The target is an ectoine hydroxylase-related dioxygenase of the phytanoyl-CoA dioxygenase (PhyH) family.

Target sequence: MADANKANLTAEQVDRYHEQGFLALESFISADEVQRMRAIYDRLFADRAGRSAGDQFDLAGADEDDSAARLPQILKPSQYAPELLRSETVARVLAVLAALLGPTATMGGDHAINKPPRHGAETPWHQDEAYWDPAYTYRSLSIWIPLQEATVDNGCMQFVPGSHRGEVLPHRPIGGDPRVHGLEVVPGTIDVSAAVACPLPPGGATIHTNRTVHYASANHSDDHRRAYIVGGGTPREPVAVPREYPWRAGQQTTARAQRAQAATRTEG

Starting minibinder sequence: GDEEIIDYFPTSEDADKALTLDELVDKSIAFLAARGEDSSDEAKEELRELLEYYIDKYGLSNPDGLVPPNAQPYIFLFALDER

The predicted pose of the binder on its target:
Amino acid sequence: MADANKANLTAEQVDRYHEQGFLALESFISADEVQRMRAIYDRLFADRAGRSAGDQFDLAGADEDDSAARLPQILKPSQYAPELLRSETVARVLAVLAALLGPTATMGGDHAINKPPRHGAETPWHQDEAYWDPAYTYRSLSIWIPLQEATVDNGCMQFVPGSHRGEVLPHRPIGGDPRVHGLEVVPGTIDVSAAVACPLPPGGATIHTNRTVHYASANHSDDHRRAYIVGGGTPREPVAVPREYPWRAGQQTTARAQRAQAATRTEG
Amino acid sequence: GDEEIIDYFPTSEDADKALTLDELVDKSIAFLAARGEDSSDEAKEELRELLEYYIDKYGLSNPDGLVPPNAQPYIFLFALDER
């Protein structure tokens, strides 16, 4: 088990993380870092960074035109603004990875999710691993950092304790719409009555495993709900007999996936 | 770019190897030398000062003073941004 003192995590926090599959930290990055990241984050969304490459899209909608997105996100925003991760945030992330997954755990990809005022869509119950290649096993985590106060009303994270010990559940496109890139657990396949909401001040963090079932409500407030997400883990390992995630086949034909494929071909 | 630097630092074979500051400096200057970048004694000493600064600033060394493998490439990236 990683040394909790190096990450400012107590042994009790490390144990709780492994027991329940998530952790909430009241303070993760400084107020100055929050303000700096927020400015870059807002610029990237305003500039539609990565849209033509398929990196900026509506996770909860069909994303077939420039209509108002309900759950806009940017994949790998640090690709477009490396300064997002050349900061104290990286050191804090690496410390958490070392404490929870061991000293060789490295940073993975990042992404930014926004919930616009009054109509930002919920992020339905899901597991992050549902998006990933079932030919591999993973030891990874995701760190979710609100860039303003996160509340139940504006879409703080909620987790089902212990759900990380289960399998990757059946998923479908949100609402059953095959044009939608975002995934949700097929309704009725998991009991979420024990879910725990984790409201946080700006610059706090939640940490969850690749299999922890999680959710965030729609944004019912007058302000944007911004979250910056960065993950990491140890190298993935192939499984002997690959599992099947049949819902992933539809993700290769969504409008954003086709933009990403086209951008790759024009590079060649 | 950043991926080239991250790939240069420890492989799975060296995954557990924490480095002294001197070893981190030597590894970082070797990267620059291999790319034809300034690797003079003066450049090396400037790099040492920057690496040490970011290690201290973000608390990226173990209690024994060694730099853990997952922090090594990022400390180097921070130093490169500065120069």
């Amino acid at each position: 088990m990683a040394d909790a003192n190096k990450a400012n995590l107590t042994a009790e926090q490390v144990d709780r993380y492994h027991e329940q599959g998530f952790l909430a930290l009241e303070s993760f990055i400084s107020a100055d870092e929050v303000q700096r990241m927020r400015a870059i984050y807002d610029r990237l969304f305003a500039d539609r960074a990565g849209r033509s490459a398929g990196d900026q899209f509506d996770l909860a909608g069909a994303d077939e035109d420039d209509s108002a997105a309900r759950l806009p996100q940017i994949l790998k925003p640090s690709q477009y603004a490396p300064e997002l991760l050349r900061s104290e945030t990286v050191a804090r992330v690496l410390a958490v990875l070392a404490a929870l997954l061991g000293p060789t755990a490295t940073m993975g990809g990042d992404h930014a999710i926004n919930k616009p005022p009054r109509h930002g869509a919920e992020t339905p119950w899901h597991q992050d691993e549902a998006y990933w290649d079932p030919a591999y096993t993973y030891r990874s985590l995701s760190i979710w950092i609100p860039l303003q106060e996160a509340t139940v009303d504006n879409g703080c994270m909620q987790f089902v304790p212990g759900s990380h010990r289960g399998e990757v559940l059946p998923h479908r496109p949100i609402g059953g719409d095959p044009r939608v890139h975002g995934l949700e657990v097929v309704p009725g396949t998991i009991d979420v009555s024990a879910a725990v909401a984790c409201p946080l001040p700006p610059g706090g963090a939640t940490i969850h495993t690749n299999r922890t079932v999680h959710y965030a409500s729609a944004n019912h407030s007058d302000d944007h709900r911004r979250a910056y997400i960065v993950g990491g883990g140890t190298p993935r390992e192939p499984v002997a007999v690959p599992r099947e995630y049949p819902w992933r086949a539809g993700q290769q034909t969504t409008a954003r996936a086709q933009r990403a494929q086209a951008a790759t071909r024009t590079e060649g | 770019g950043d991926e080239e630097i991250i790939d240069y630092f420890p492989t799975s074979e060296d995954a557990d190897k924490a480095l002294t500051l001197d070893e981190l400096v030597d590894k970082s200057i070797a990267f620059l030398a291999a790319r034809g970048e300034d690797s003079s004694d003066e450049a090396k000493e400037e790099l040492r000062e920057l690496l040490e600064y970011y290690i201290d600033k973000y608390g990226l060394s173990n209690p024994d003073g060694l730099v853990p493998p997952n922090a090594q490439p990022y400390i180097f990236l921070f130093a490169l941004d500065e120069r």

Every structure here, and every gain, loss or lack of change in binding, is a computed estimate rather than a measurement.

What does A15L/Y74L do to the binder's predicted binding? In the starting design, which is the baseline, binder loop residue A15 rests on the target's T104, and Y74, in the binder's fourth helix, lies against the target's V90, L94 and M107.

It impairs predicted binding. The candidate cannot be placed on the target with confidence, so its contacts are unknown. Leucine may cover that hydrophobic patch less fully than a tyrosine ring does, or the added bulk at position 15 may crowd T104.

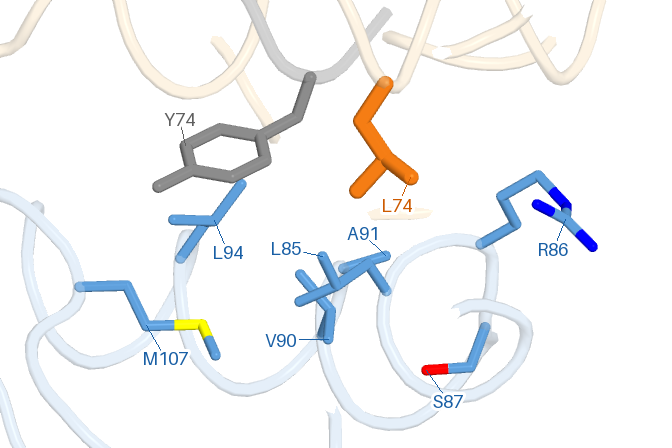
Y74L near target residues V90, L94 and M107, with the old side chain in gray, the new one in orange and the target's residues in blue. These views use one predicted model apiece and draw its polar contacts as dashes; the discussion ignores those that don't recur across predictions.

Does N62R/F78Y reduce the binder's predicted affinity? Binder loop residue N62 has no lasting contact with the target, while F78, in the fourth helix, packs against the target's R86 and V90.

Yes, it reduces predicted affinity, and no reliable binding mode emerges. Tyrosine adds a hydroxyl that may be hard to accommodate near V90, though the new charge at position 62 could also be responsible.

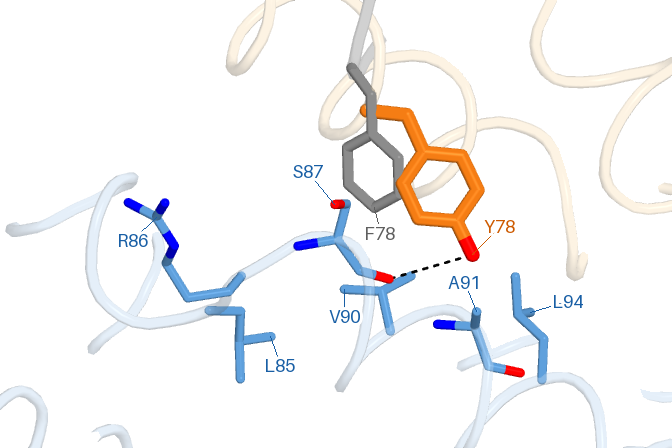
F78Y beside target residues R86 and V90.

Is P63E/N70M a neutral change as far as binding goes? The binder's P63 is a loop residue with no regular target partner. Its N70, in the fourth helix, hydrogen-bonds to the backbone of the target's L94 and A105 and nestles against L94, P103 and T104.

No, it is predicted to be detrimental, and the binder's position becomes uncertain. Methionine cannot stand in for an amide that bonds to exposed backbone, which is a plausible cause. Losing the proline may also loosen the loop.

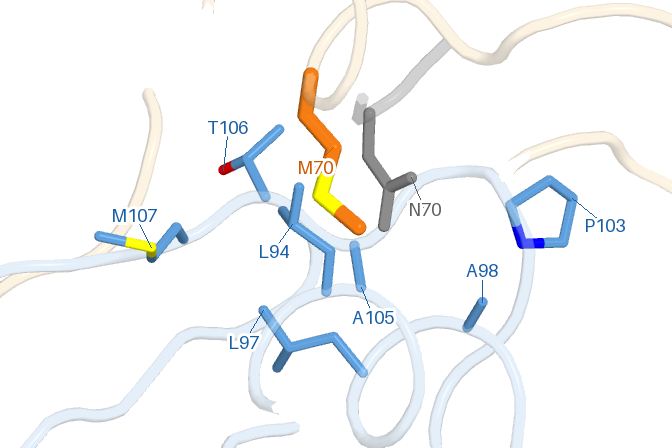
N70M among target residues L94, P103 and A105.

How does D2E/D81S affect binding? The binder's D2, in the first helix, and D81, in the fourth, both form salt bridges with the target's R86, and D81 also packs against it.

It weakens modelled binding and leaves no trustworthy picture of the complex. Serine removes a negative charge beside the arginine, while glutamate keeps its charge but carries it farther out. Either could upset the pairing with R86.

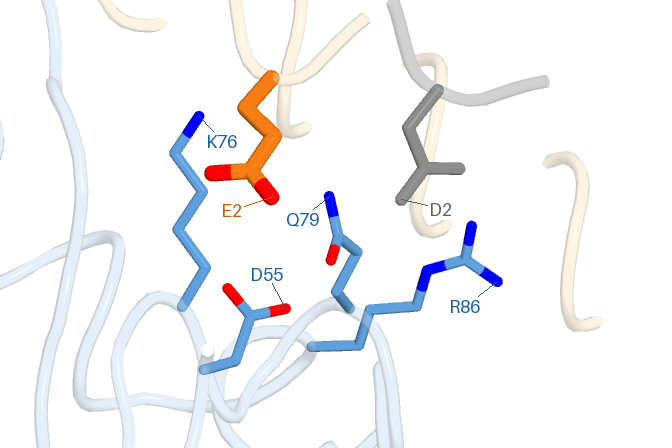
D2E, overlaid on the baseline's pose, with target residues R86, K76 and Q79.

Does P63K/F78L lower the affinity for the target? The binder's P63 makes no consistent contact, and its F78 sits on the target's R86 and V90.

Yes, the expected affinity falls, and the candidate finds no well-defined position. Leucine is still hydrophobic, but its short, branched shape may suit this spot poorly. The proline is replaced too, so position 78 cannot take the blame alone.

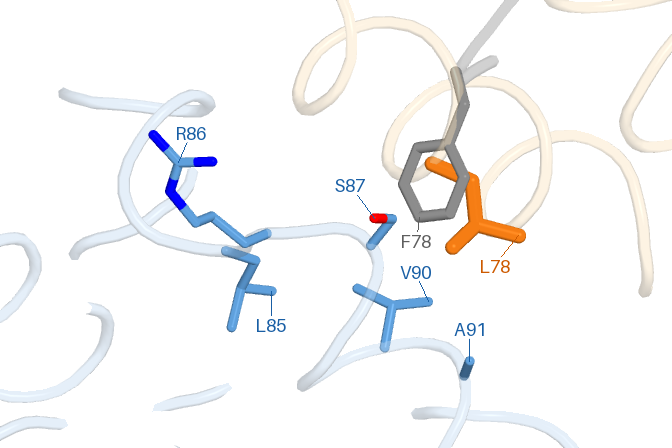
F78L next to target residues R86 and V90.

Is D16S/Y58D neutral for binding? Binder loop residue D16 only grazes the target's T104, whereas Y58, in the third helix, lies across the target's S87, E88 and A91.

No, it is computed to be harmful, with the arrangement of the complex left in doubt. Aspartate gives up the ring's broad surface and brings a negative charge close to E88. That makes Y58D the likelier cause, although it is not tested alone.

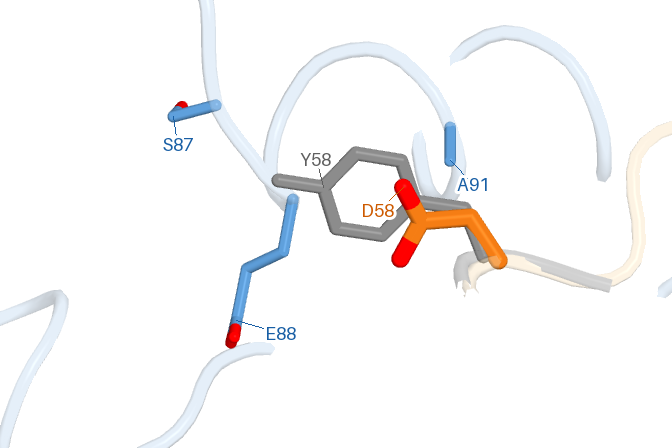
Y58D, superimposed on the baseline's pose, with target residues S87, E88 and A91.

What does N70S/Y74V do to binding? The binder's N70 bonds to the target backbone at L94 and A105, and its Y74, one helical turn along, covers the target's V90, L94 and M107.

It impairs predicted binding, and no dependable placement is found. Serine may be too short to make asparagine's hydrogen bonds, and valine offers much less surface than tyrosine. Together they probably hollow out the contact around L94.

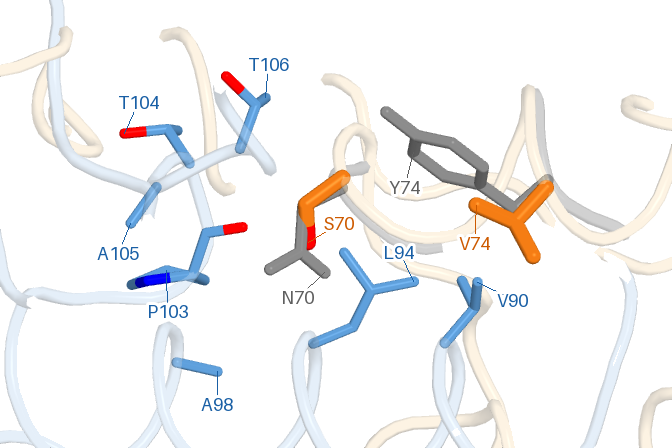
N70S/Y74V, laid over the baseline's pose, with target residues V90, L94, P103 and A105.

Does P69A/Y74V reduce affinity? The binder's P69, early in the fourth helix, just brushes the target's P103 and T104, while Y74 fills the patch made by the target's V90, L94 and M107.

Yes, modelled affinity drops, and again the binding mode is unresolved. This time N70 is intact. Each candidate that shrinks Y74 has fared worse, which suggests the patch needs a large ring, though a second mutation is always present.

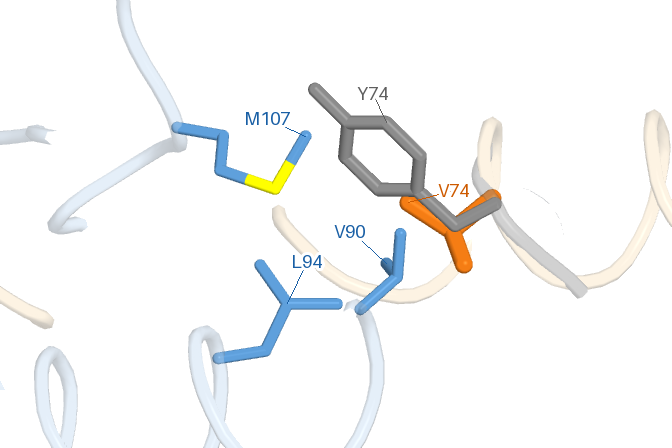
Y74V, placed on the baseline's pose, with target residues V90, L94 and M107.

Is A15V/D81N a neutral change? The binder's A15 touches the target's T104, and its D81 both leans on the target's R86 and forms a salt bridge with it.

No, it is detrimental in the prediction, which settles on no convincing complex. Asparagine has nearly the shape of aspartate but no charge, so the missing salt bridge may matter. Valine, like leucine earlier, could also be too bulky at position 15.

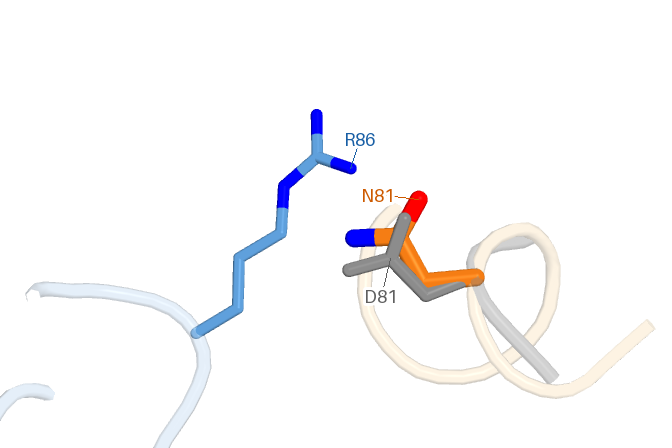
D81N, overlaid on the baseline's pose, beside target residue R86.

What effect does F78N/D81E have on binding? Both of these binder residues pack against the target's R86, with F78 also reaching V90 and D81 supplying a salt bridge.

It weakens computed binding, and the new contacts cannot be read reliably. A small polar asparagine seems a poor partner for V90 and the hydrocarbon stem of R86. Glutamate preserves the charge at position 81, but that does not rescue the pair, and its extra length may itself be unhelpful.

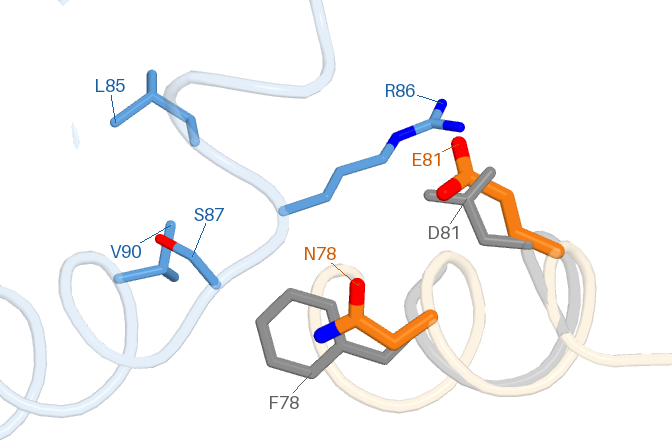
F78N/D81E, superimposed on the baseline's pose, with target residues R86 and V90.

Does P10R/L51Q reduce the binder's affinity? Neither P10, in the binder's first helix, nor L51, in its third, keeps any steady contact with the target.

No, it raises predicted affinity greatly, and this candidate becomes the baseline. The binder's R10 now packs against the target's P235, while Q51 stays off the interface. Arginine's length may let it reach surface that proline cannot, and removing a proline may ease the helix. This added contact hardly explains so large a gain, however, and Q51 could be acting through the binder's own fold.

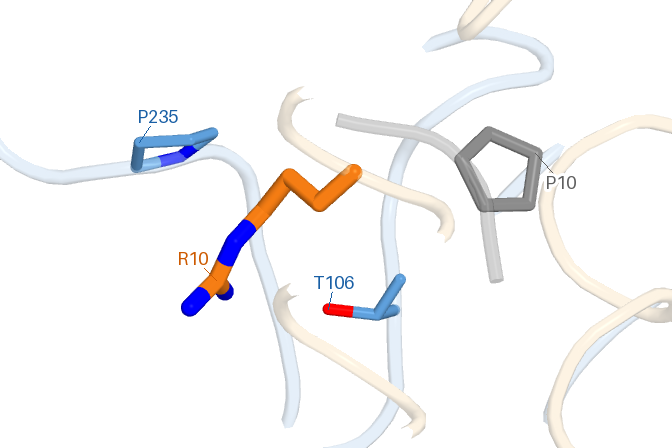
P10R with target residues T106 and P235.

Is D16N/P63E neutral as far as binding goes? In the new baseline, these binder loop residues make only glancing contacts, D16 with the target's T104 and P63 with the target's D3.

No, it is predicted to be detrimental. N16 still skims T104, and E63 has no lasting partner. Elsewhere the binder's Y58 gains contact with the target's A91, and its N70 trades T104 for T106. R10 leaves P235, and Y74 loses a hydrogen bond that the baseline makes to the backbone of the target's M107. These distant changes suggest an indirect effect, perhaps from a loop no longer stiffened by proline.

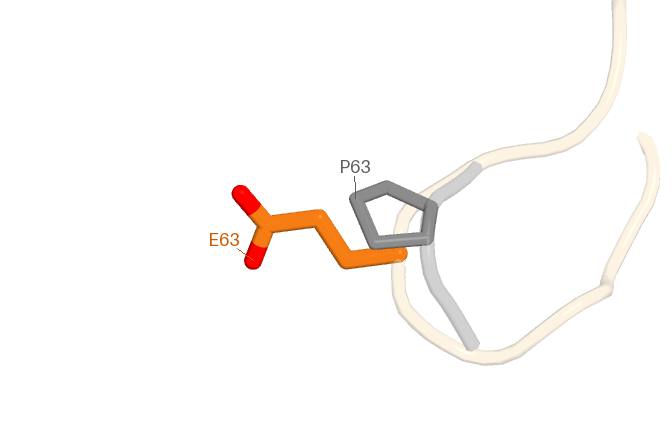
P63E, with the baseline binder laid onto the new pose and no target residue near enough to draw.

What does D16E/P69L do to binding? The binder's D16 lightly touches the target's T104, and its P69 now rests on the target's P103.

It leaves predicted binding about unchanged, so the baseline stays. E16 brushes P103 and L69 packs on T104, in effect swapping partners. The binder's Y74 picks up the target's T106, while N70 loses T104. The gains and losses along this target loop appear to cancel.

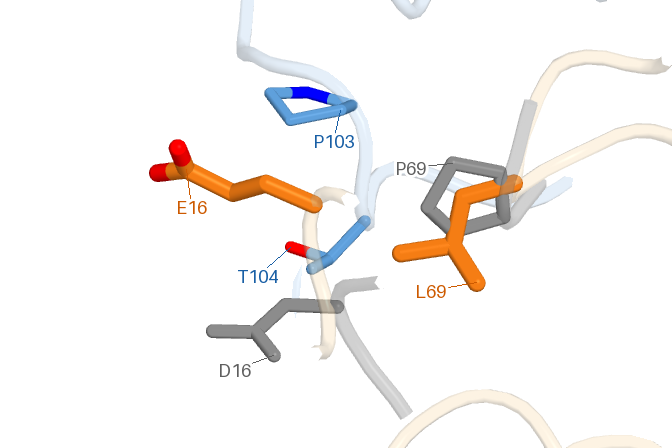
P69L/D16E beside target residues P103 and T104.

Does P68L/F78M lower affinity? Binder loop residue P68 has no regular contact with the target, and F78 lies against the target's R86 and V90.

No, it raises the expected affinity, and both mutations join the baseline. L68 reaches the target's A98, and M78 keeps R86 while exchanging V90 for A91. The binder also shifts: R10 leaves P235 and hydrogen-bonds to the backbone of the target's M107, D16 settles on T104, Y58 trades S87 for A91, and N70 lets go of T104.

Leucine probably extends the hydrophobic contact along the target helix. Methionine, nonpolar, unbranched and flexible, may adapt where tyrosine, leucine and asparagine could not. Those were tried on an earlier baseline with other partners, though, and neither mutation here can be credited separately.

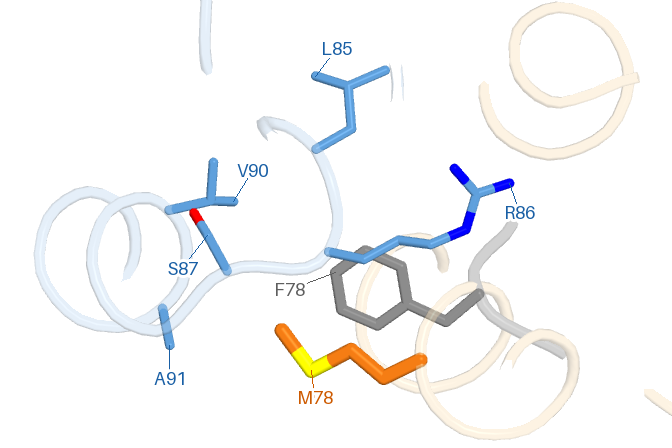
F78M among target residues R86, V90 and A91.

Is G1S/L24F a neutral change? Neither G1, at the binder's N terminus, nor L24, in its second helix, has a consistent target partner.

No, it is beneficial for modelled binding, and the pair is carried forward. S1 and F24 also make no steady contact with the target, so the interface does not explain the gain. A larger side chain at position 24 might improve the binder's internal packing, but that is conjecture.

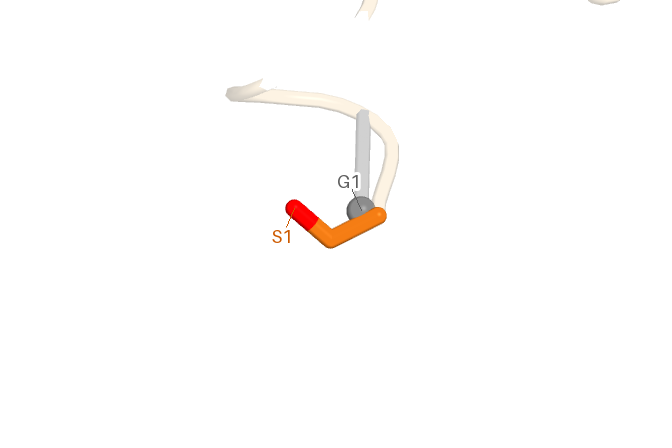
G1S, with no target residue close enough to be shown.

How does P69A/L77A affect binding? In the binder's fourth helix, P69 packs against the target's P103, and L77 against the target's R86.

It impairs predicted binding severely, and the baseline is kept. Both alanines make only faint contact with those partners, and the binder's N70 also loses its packing on P103. Trimming side chains toward both ends of the helix probably leaves it poorly seated. Leucine at position 69 was tolerated alongside D16E, so size may matter more there than proline itself, though L77A could account for much of this loss.

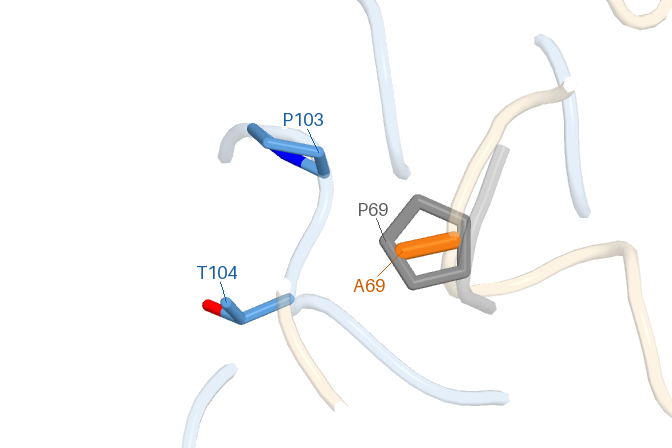
P69A near target residues P103 and T104.

The best design overall carries G1S/P10R/L24F/L51Q/P68L/F78M. It is predicted to bind far better than the starting design, with a confidently modelled interface.

Final sequence: SDEEIIDYFRTSEDADKALTLDEFVDKSIAFLAARGEDSSDEAKEELRELQEYYIDKYGLSNPDGLVLPNAQPYIFLMALDER

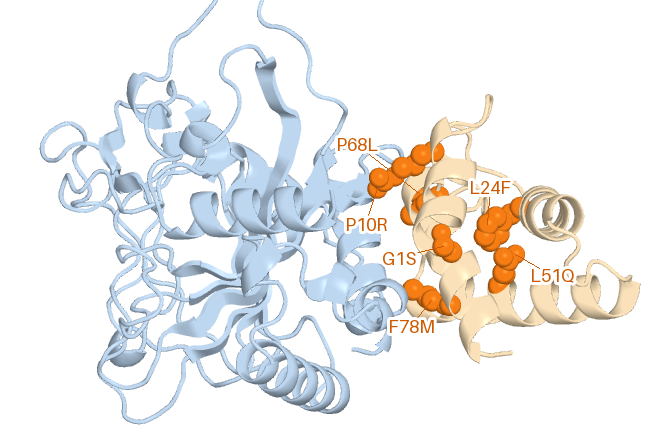
The whole final complex, with the target in pale blue, the binder in pale orange and the side chains that differ from the start as orange spheres.

What, then, does this target want from a binder? The predictions favor an interface carried mainly by the binder's fourth helix. A large aromatic at binder position 74 covers the target's L85, V90, L94 and M107, with A71 also on L94. An asparagine at 70 bonds to the target backbone at L94 and A105, and its own backbone bonds to P103. Around the target's R86, the favored arrangement is aspartates at 2 and 81 for salt bridges, with leucine at 77 and methionine at 78 for packing.

At the edges, the predictions favor nonpolar surface from the binder's Y58 and L60 on the target's A91, L68 on A98 and P69 on P103. The binder's D16 rests on T104, and a long arginine at 10 reaches T106 and the backbone of M107. Residues away from the interface also appear to count.

The predictions disfavor shrinking Y74, replacing N70, altering the aspartates beside R86, putting an acid at 58 near the target's E88, enlarging A15, removing P63, or cutting 69 and 77 down to alanine. Because every mutation comes paired with another, these are tendencies rather than isolated effects.